Q: The target is a leucine-rich repeat-containing N-terminal plant-type domain-containing protein from Maleae: MTTRLDAAILPRNETDRLALLDFKDRITQDPLNVMSSWNDSTDFCSWVGVTCNPSTKKVSILKLNSRELAGSIPASIGNLTYLTAINLTNNDFHGEIPQEIGRLRSLQYLNLSGNSFRGKLPANISHCMELSVLDVSSNELIGSIPNEFSSLLKLTYLWLARNNLTGSIPKWI

The starting nanobody, numbered sequentially, is: QVQLVESGGALVQPGGSLRLSCAASGFEDIPPLLRWYRQAPGKEREWVAGMFTRDGSTSYEDSVKGRFTISRDDARNTVYLQMNSLKPEDTAVYYCNVRGEIDYWGQGTQVTVSS

Computed backbone of the complex, before any changes:
Amino acid sequence: MTTRLDAAILPRNETDRLALLDFKDRITQDPLNVMSSWNDSTDFCSWVGVTCNPSTKKVSILKLNSRELAGSIPASIGNLTYLTAINLTNNDFHGEIPQEIGRLRSLQYLNLSGNSFRGKLPANISHCMELSVLDVSSNELIGSIPNEFSSLLKLTYLWLARNNLTGSIPKWI
Amino acid sequence: QVQLVESGGALVQPGGSLRLSCAASGFEDIPPLLRWYRQAPGKEREWVAGMFTRDGSTSYEDSVKGRFTISRDDARNTVYLQMNSLKPEDTAVYYCNVRGEIDYWGQGTQVTVSS
């Protein structure tokens, strides 16, 4: 049996790299120059805010909290299928939270608090069956809390304060 | 770099009291959940108490309810577990846990309740 492994198997995953570059392309303000580490001369597992699973080399954590960033989250975030945590707290992200976050079946932690996200809280977040922490407080979200969230059996922390949400807090919370 | 350091574990007699401390450092933002776990010899680690950081609300495992109190001191970045009316079945290594992007764990502190 040959032990020769192709470079294509390995530490480079074009899906994850392209999704991260799409995220970088949606950054419109970066006064602290955080995204400069996201470049072709370095492995994406070493990029600021990116942590990879050490055995698979797939992105597991995206953490860019309090970096004075402005931009939006692209739909291709849903292609980072090994993500377990997203922390974008205390930036100036805007636009809608993409429904494609629901593709992230391993997601345990989603913190988007302290941004300028608008629109409705996507019901597809209910597809993240491992989710234990959801914080979208201090944004500009509208509408009601999706009833589909009752299926999030592992959810232990839900924080929605300081938005433009309507309706009563559901009893299943 | 995140660090959690537990202290205050000791040998106490049944009915006694003990306060555990967990000094926290290295967090960039306030984590949502502060918890205590314990692990008795030969058993799985079990949840004991928790606190939601945004509103300070607390919850407890049924066997410790009314005897144990989780609290914190924001000025010292320290989480406490006050344990009263201790029983031999409370003997365990007690772990501080903080839920951020991942679970952060201390190294544990031994509590032994015996006559």

All structures and outcomes here are computed rather than measured, with each change judged by how its predicted interface scores.

The first design makes F52Q and D55L in the nanobody's CDR2, where Phe52 rests on target Tyr157 and Asp55 on target Trp159. How does it fare?

A: It is inferior to the start by the score, with no reliable binding pose. Losing ring-to-ring packing may hurt, but either change could be responsible.

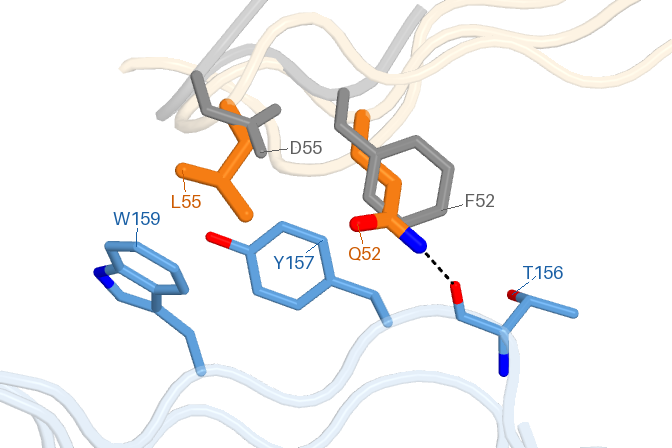
F52Q and D55L near target Thr156, Tyr157 and Trp159, with old side chains gray, new ones orange and target residues blue. Throughout, dashed lines are the polar contacts of just the one model drawn; some don't hold up in repeat predictions, and the text doesn't count them.

Q: What about L33F with G100L? Leu33 in CDR1 lies against target Tyr157, and Gly100 in CDR3 grazes target Tyr109.

A: This also scores as inferior, and its placement is uncertain. Both changes add bulk, possibly more than fits beside these tyrosines.

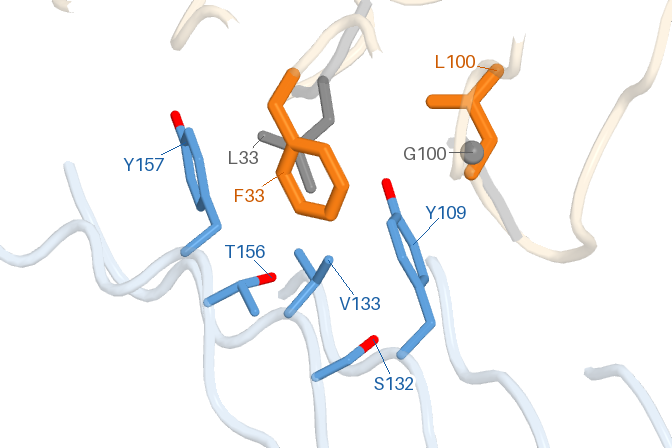
L33F and G100L near target Tyr109, Val133 and Tyr157.

Q: Glu101 in CDR3 sits against target Lys63, Ala85, Asn87 and Tyr109, forming a salt bridge to the lysine and a hydrogen bond to the asparagine. What does E101S do?

A: The design is far inferior, with no dependable pose. Serine is short and neutral, so it probably gives up both the packing and the charge pairing.

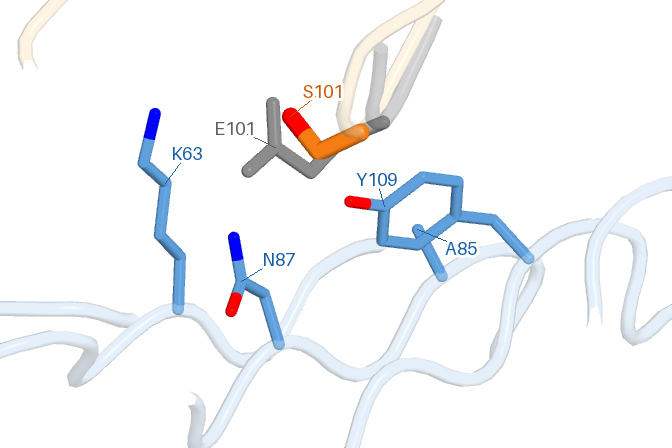
E101S overlaid on the earlier pose, near target Lys63, Ala85, Asn87 and Tyr109.

Q: And E101Y at that same site, with D29T in CDR1, where Asp29 brushes target Asn65 and Asn87?

A: By the score it is far inferior, and no clear pose emerges. Two negative charges disappear, and a large ring seems unable to stand in for glutamate, though the effects are not separable.

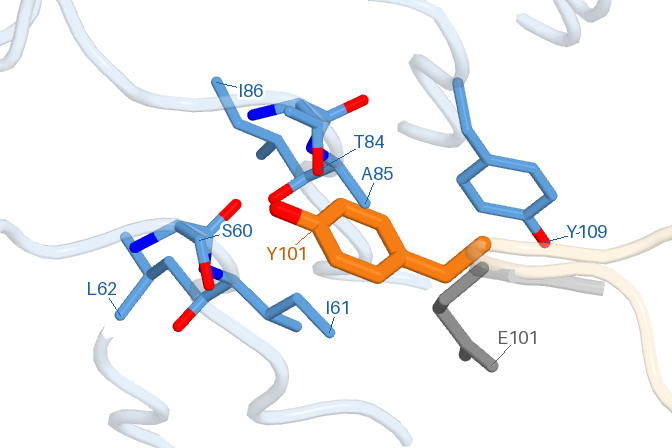
E101Y overlaid on the earlier pose, near target Ile61, Ala85 and Tyr109.

Q: How does D55I do alone, replacing the aspartate against target Trp159?

A: It is far inferior, without a trustworthy pose. A hydrophobic side chain might seem to suit tryptophan, so the contact alone does not explain this. Aspartate may help shape the CDR2 turn.

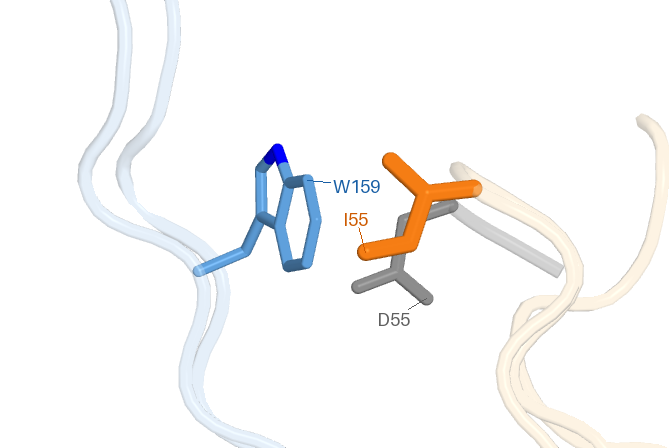
D55I overlaid on the earlier pose, beside target Trp159.

Q: E28Q and E101Q turn two acids into amides. Glu28 in CDR1 pairs with target Arg67, and Glu101 with target Lys63. What follows?

A: A far inferior score, and the complex is left unresolved. Glutamine nearly preserves glutamate's shape, which suggests that charge matters at one or both positions.

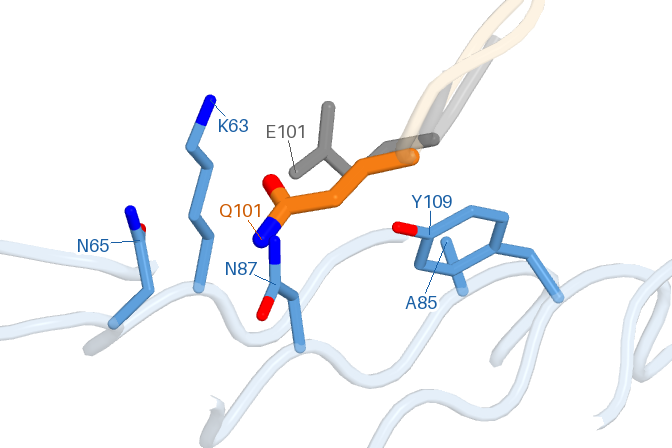
E101Q overlaid on the earlier pose, near target Lys63, Asn87 and Tyr109.

Q: What of D29L and P32Y in CDR1? Asp29 skims target Asn65 and Asn87, while Pro32 nestles against target Tyr109, Val133 and Tyr157.

A: The pair is far inferior and yields no credible pose. Tyrosine may overfill proline's space, or leucine may suit the polar asparagines poorly.

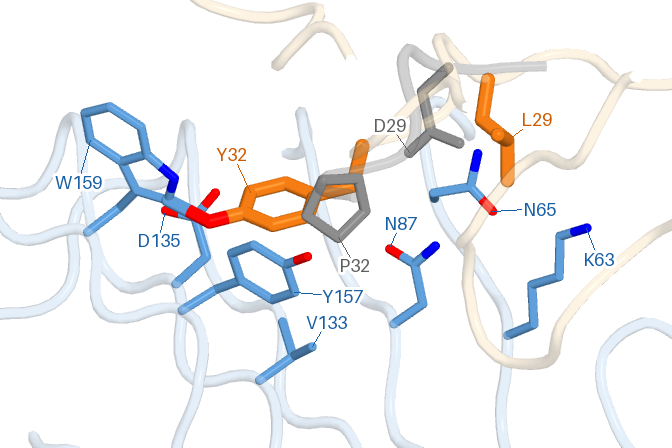
P32Y and D29L near target Asn65, Asn87, Val133 and Tyr157.

Q: E28D shortens the acid that pairs with target Arg67. What is the result?

A: It is far superior by the score and becomes the current lead. Asp28 now forms its salt bridge with target Lys63. In CDR2, Arg54 gains a hydrogen bond to target Ser137, while Phe52 loses its packing on target Tyr157. The shorter acid may let CDR1 settle closer to the lysine.

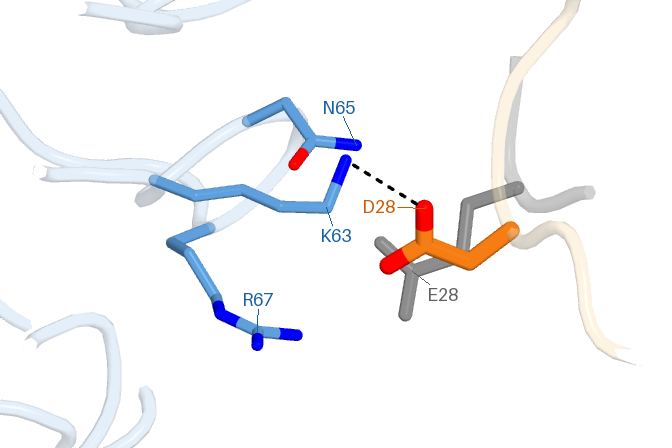
E28D near target Lys63, Asn65 and Arg67.

Q: Building on that lead, what does L34M do? Leu34 in CDR1 has no lasting target contact.

A: The score is essentially level, so the change is not kept. Met34 makes no lasting contact either, although Phe52 regains its packing on target Tyr157. A similar hydrophobic residue away from the interface plausibly matters little.

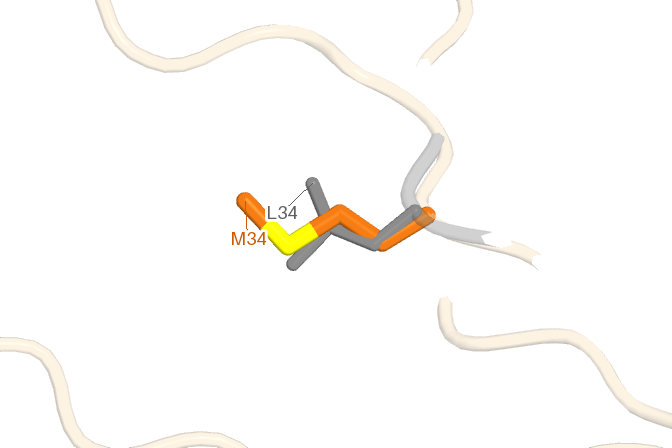
L34M, with no target residue close enough to draw.

Q: What about D55S with G100Q? Asp55 leans on target Trp159, and Gly100 just reaches target Tyr109.

A: This is far inferior to the current lead, with no settled pose. Serine may fail to replace aspartate in the turn, or glutamine may crowd CDR3.

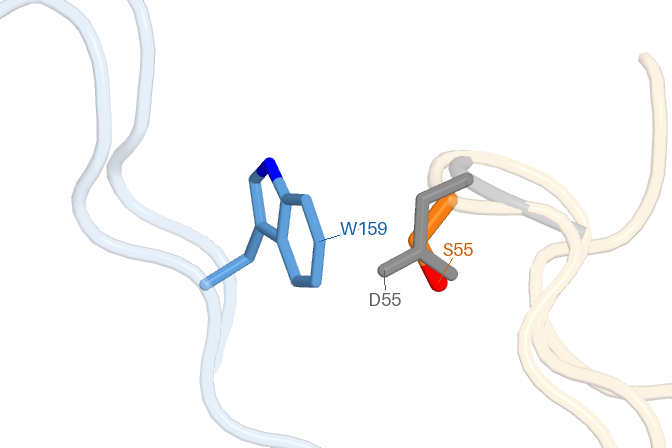
D55S overlaid on the earlier pose, beside target Trp159.

Q: F52Y comes paired with G100A. Phe52 now only grazes target Thr156 and Tyr157, as Gly100 does target Tyr109. How do they compare?

A: The design scores as superior and is the new current lead, carrying both changes with E28D. Tyr52 packs against target Tyr157 and hydrogen-bonds to the backbone of target Thr156. Ala100 still makes only glancing contact, while its neighbor Arg99 gains a hydrogen bond to target Ser132. The added hydroxyl is a plausible cause, but alanine could also steady CDR3.

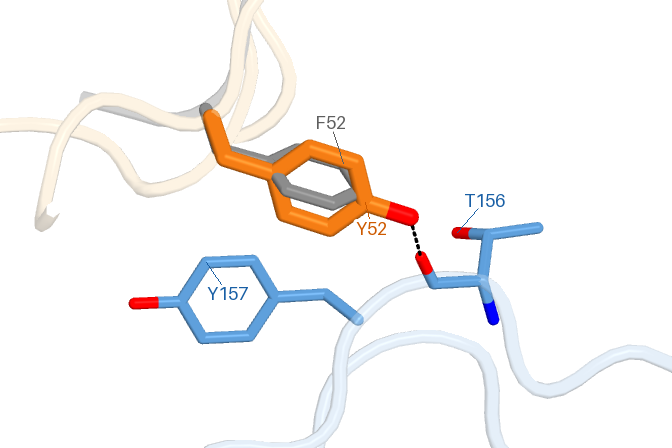
F52Y beside target Thr156 and Tyr157.

Q: What happens with P32A, trimming the proline that lies against target Tyr109, Val133 and Tyr157?

A: It is inferior by the score. Ala32 keeps no steady target contact, and new packing between the nanobody's Tyr52 and target Trp159 does not compensate. Proline probably fills this hydrophobic spot while stiffening the loop.

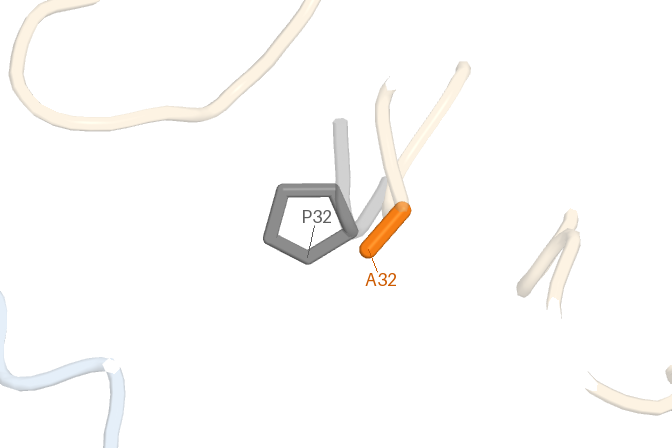
P32A, with the old binder overlaid on the new pose and no target residue close enough to draw.

Q: And L33K with R54V? Leu33 touches target Tyr157. Arg54 forms a salt bridge with target Asp135, hydrogen-bonds to target Ser113, Ser137 and Tyr157, and lies along target Tyr157 and Trp159.

A: That design is far inferior and cannot be placed reliably. Valine cannot reproduce arginine's polar network, and lysine puts a charge at a hydrophobic contact, so both may contribute.

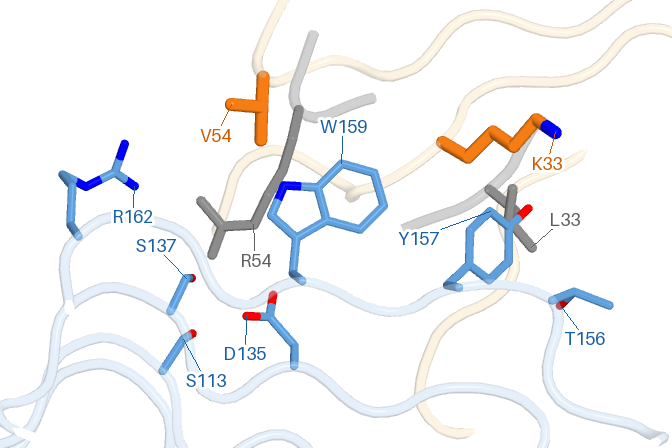
R54V and L33K near target Asp135, Tyr157 and Trp159.

Q: How about L33F with R99K? Leu33 rests on target Tyr157, and Arg99 hydrogen-bonds to target Ser132 and to the side chain and backbone of target Gln108.

A: The score is far inferior, and the nanobody shifts. Phe33 packs against target Val133 and Tyr157, while Lys99 rests on Val133 without arginine's hydrogen bonds. Asp29 loses target Lys63 and Asn87, and Pro32 loses target Tyr109. New contacts with target Ser66, Arg67 and Trp159 do not make up for this. Extra bulk at 33 or the loss of arginine's branched head may displace the loops.

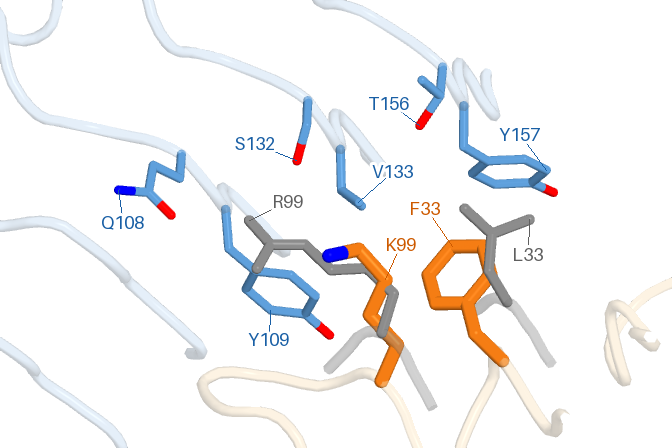
R99K and L33F near target Gln108, Ser132, Val133 and Tyr157.

Q: In CDR3, Ala100 lightly touches target Tyr109, and Ile102 target Ile61. What do A100P and I102L do?

A: They prove far inferior, leaving the pose in doubt. Such light contacts explain little, but proline could distort the backbone between Arg99 and Glu101.

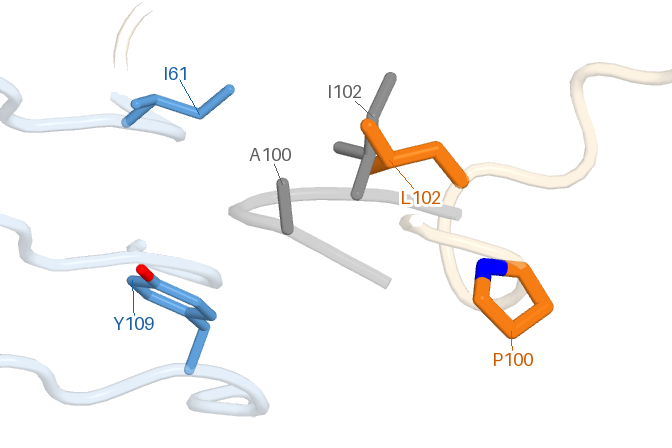
A100P and I102L overlaid on the earlier pose, near target Ile61 and Tyr109.

Q: What about D55Y and E101P, replacing the acids at target Trp159 and target Lys63?

A: The result is far inferior, with no convincing pose. Proline removes the salt bridge and constrains CDR3, and tyrosine may disturb CDR2. Each position has also fared badly when changed alone.

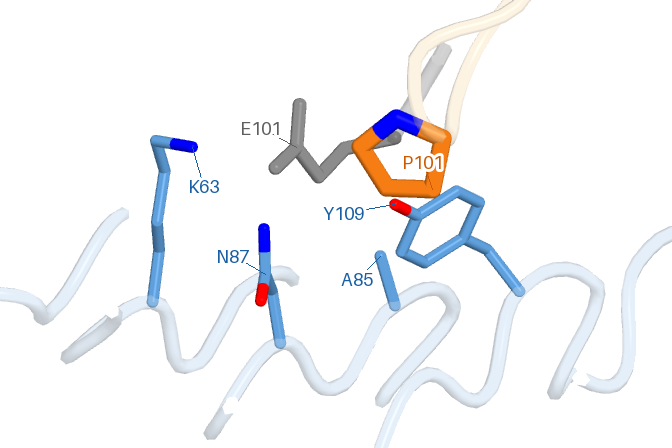
E101P overlaid on the earlier pose, near target Lys63, Asn87 and Tyr109.

Q: R54E reverses the charge facing target Asp135, and I102L alters the light contact with target Ile61. How does that score?

A: Far inferior, with no reliable placement. Repulsion between Glu54 and target Asp135 is a likely reason, although I102L is never tested alone.

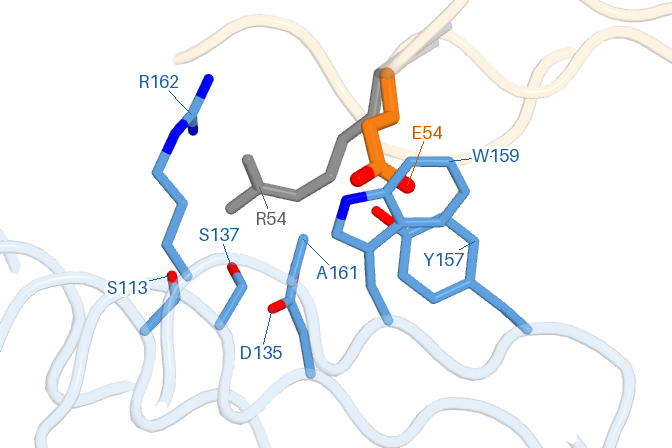
R54E overlaid on the earlier pose, near target Asp135, Tyr157 and Trp159.

Q: And D29E with I30D in CDR1? Asp29 now pairs with target Lys63 and hydrogen-bonds to target Asn87, while Ile30 has no steady target contact.

A: This is superior by the score, and both changes are kept. Glu29 retains those interactions and adds a hydrogen bond to target Asn65, perhaps through its longer reach. Asp30 makes no steady contact, but could contribute through charge or loop shape.

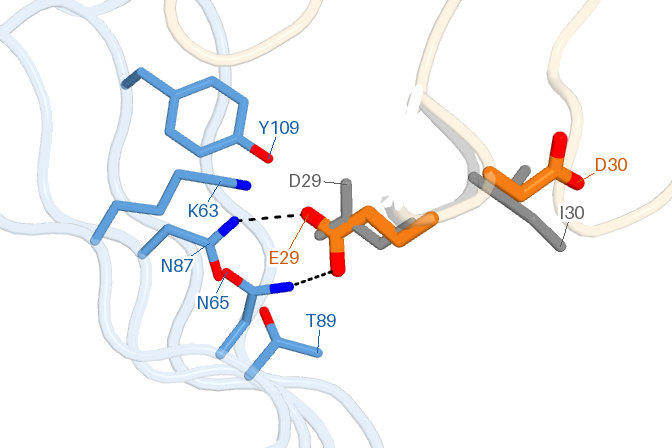
D29E and I30D near target Lys63, Asn65 and Asn87.

Q: Which design is best overall?

A: That last one, which carries E28D, D29E, I30D, F52Y and G100A. It is far superior to the start by the score, with a confidently predicted interface: QVQLVESGGALVQPGGSLRLSCAASGFDEDPPLLRWYRQAPGKEREWVAGMYTRDGSTSYEDSVKGRFTISRDDARNTVYLQMNSLKPEDTAVYYCNVRAEIDYWGQGTQVTVSS

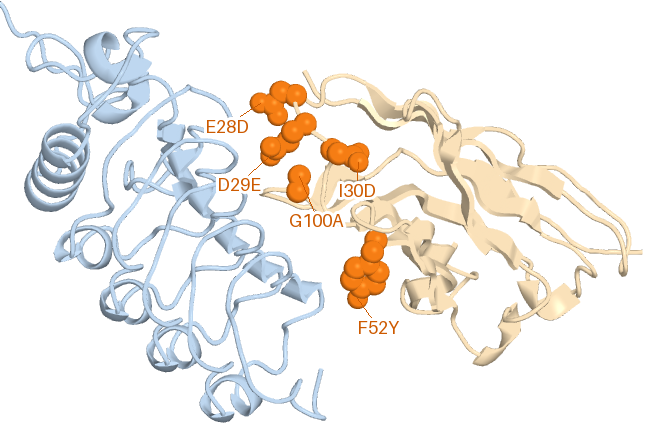
The final complex, with the target pale blue, the nanobody pale orange and side chains that differ from the start as orange spheres.

Q: What does this target want from a binder?

A: The predictions favor acids around target Lys63 and its neighbors Asn65 and Asn87, supplied by the nanobody's Asp28, Glu29 and Glu101. They favor arginine at 54, facing target Asp135, and at 99, reaching target Gln108 and Ser132. On the patch formed by target Tyr109, Val133 and Tyr157, they favor compact hydrophobic packing from Pro32 and Leu33. Tyr52 offers both a ring for target Tyr157 and a hydroxyl for the nearby backbone, and Asp55 is best kept beside target Trp159.

They disfavor replacing Glu101 or Asp55, or trimming Pro32. On the less certain evidence of paired changes, they also argue against losing either arginine, enlarging 32 or 33, and putting anything bigger than alanine at 100.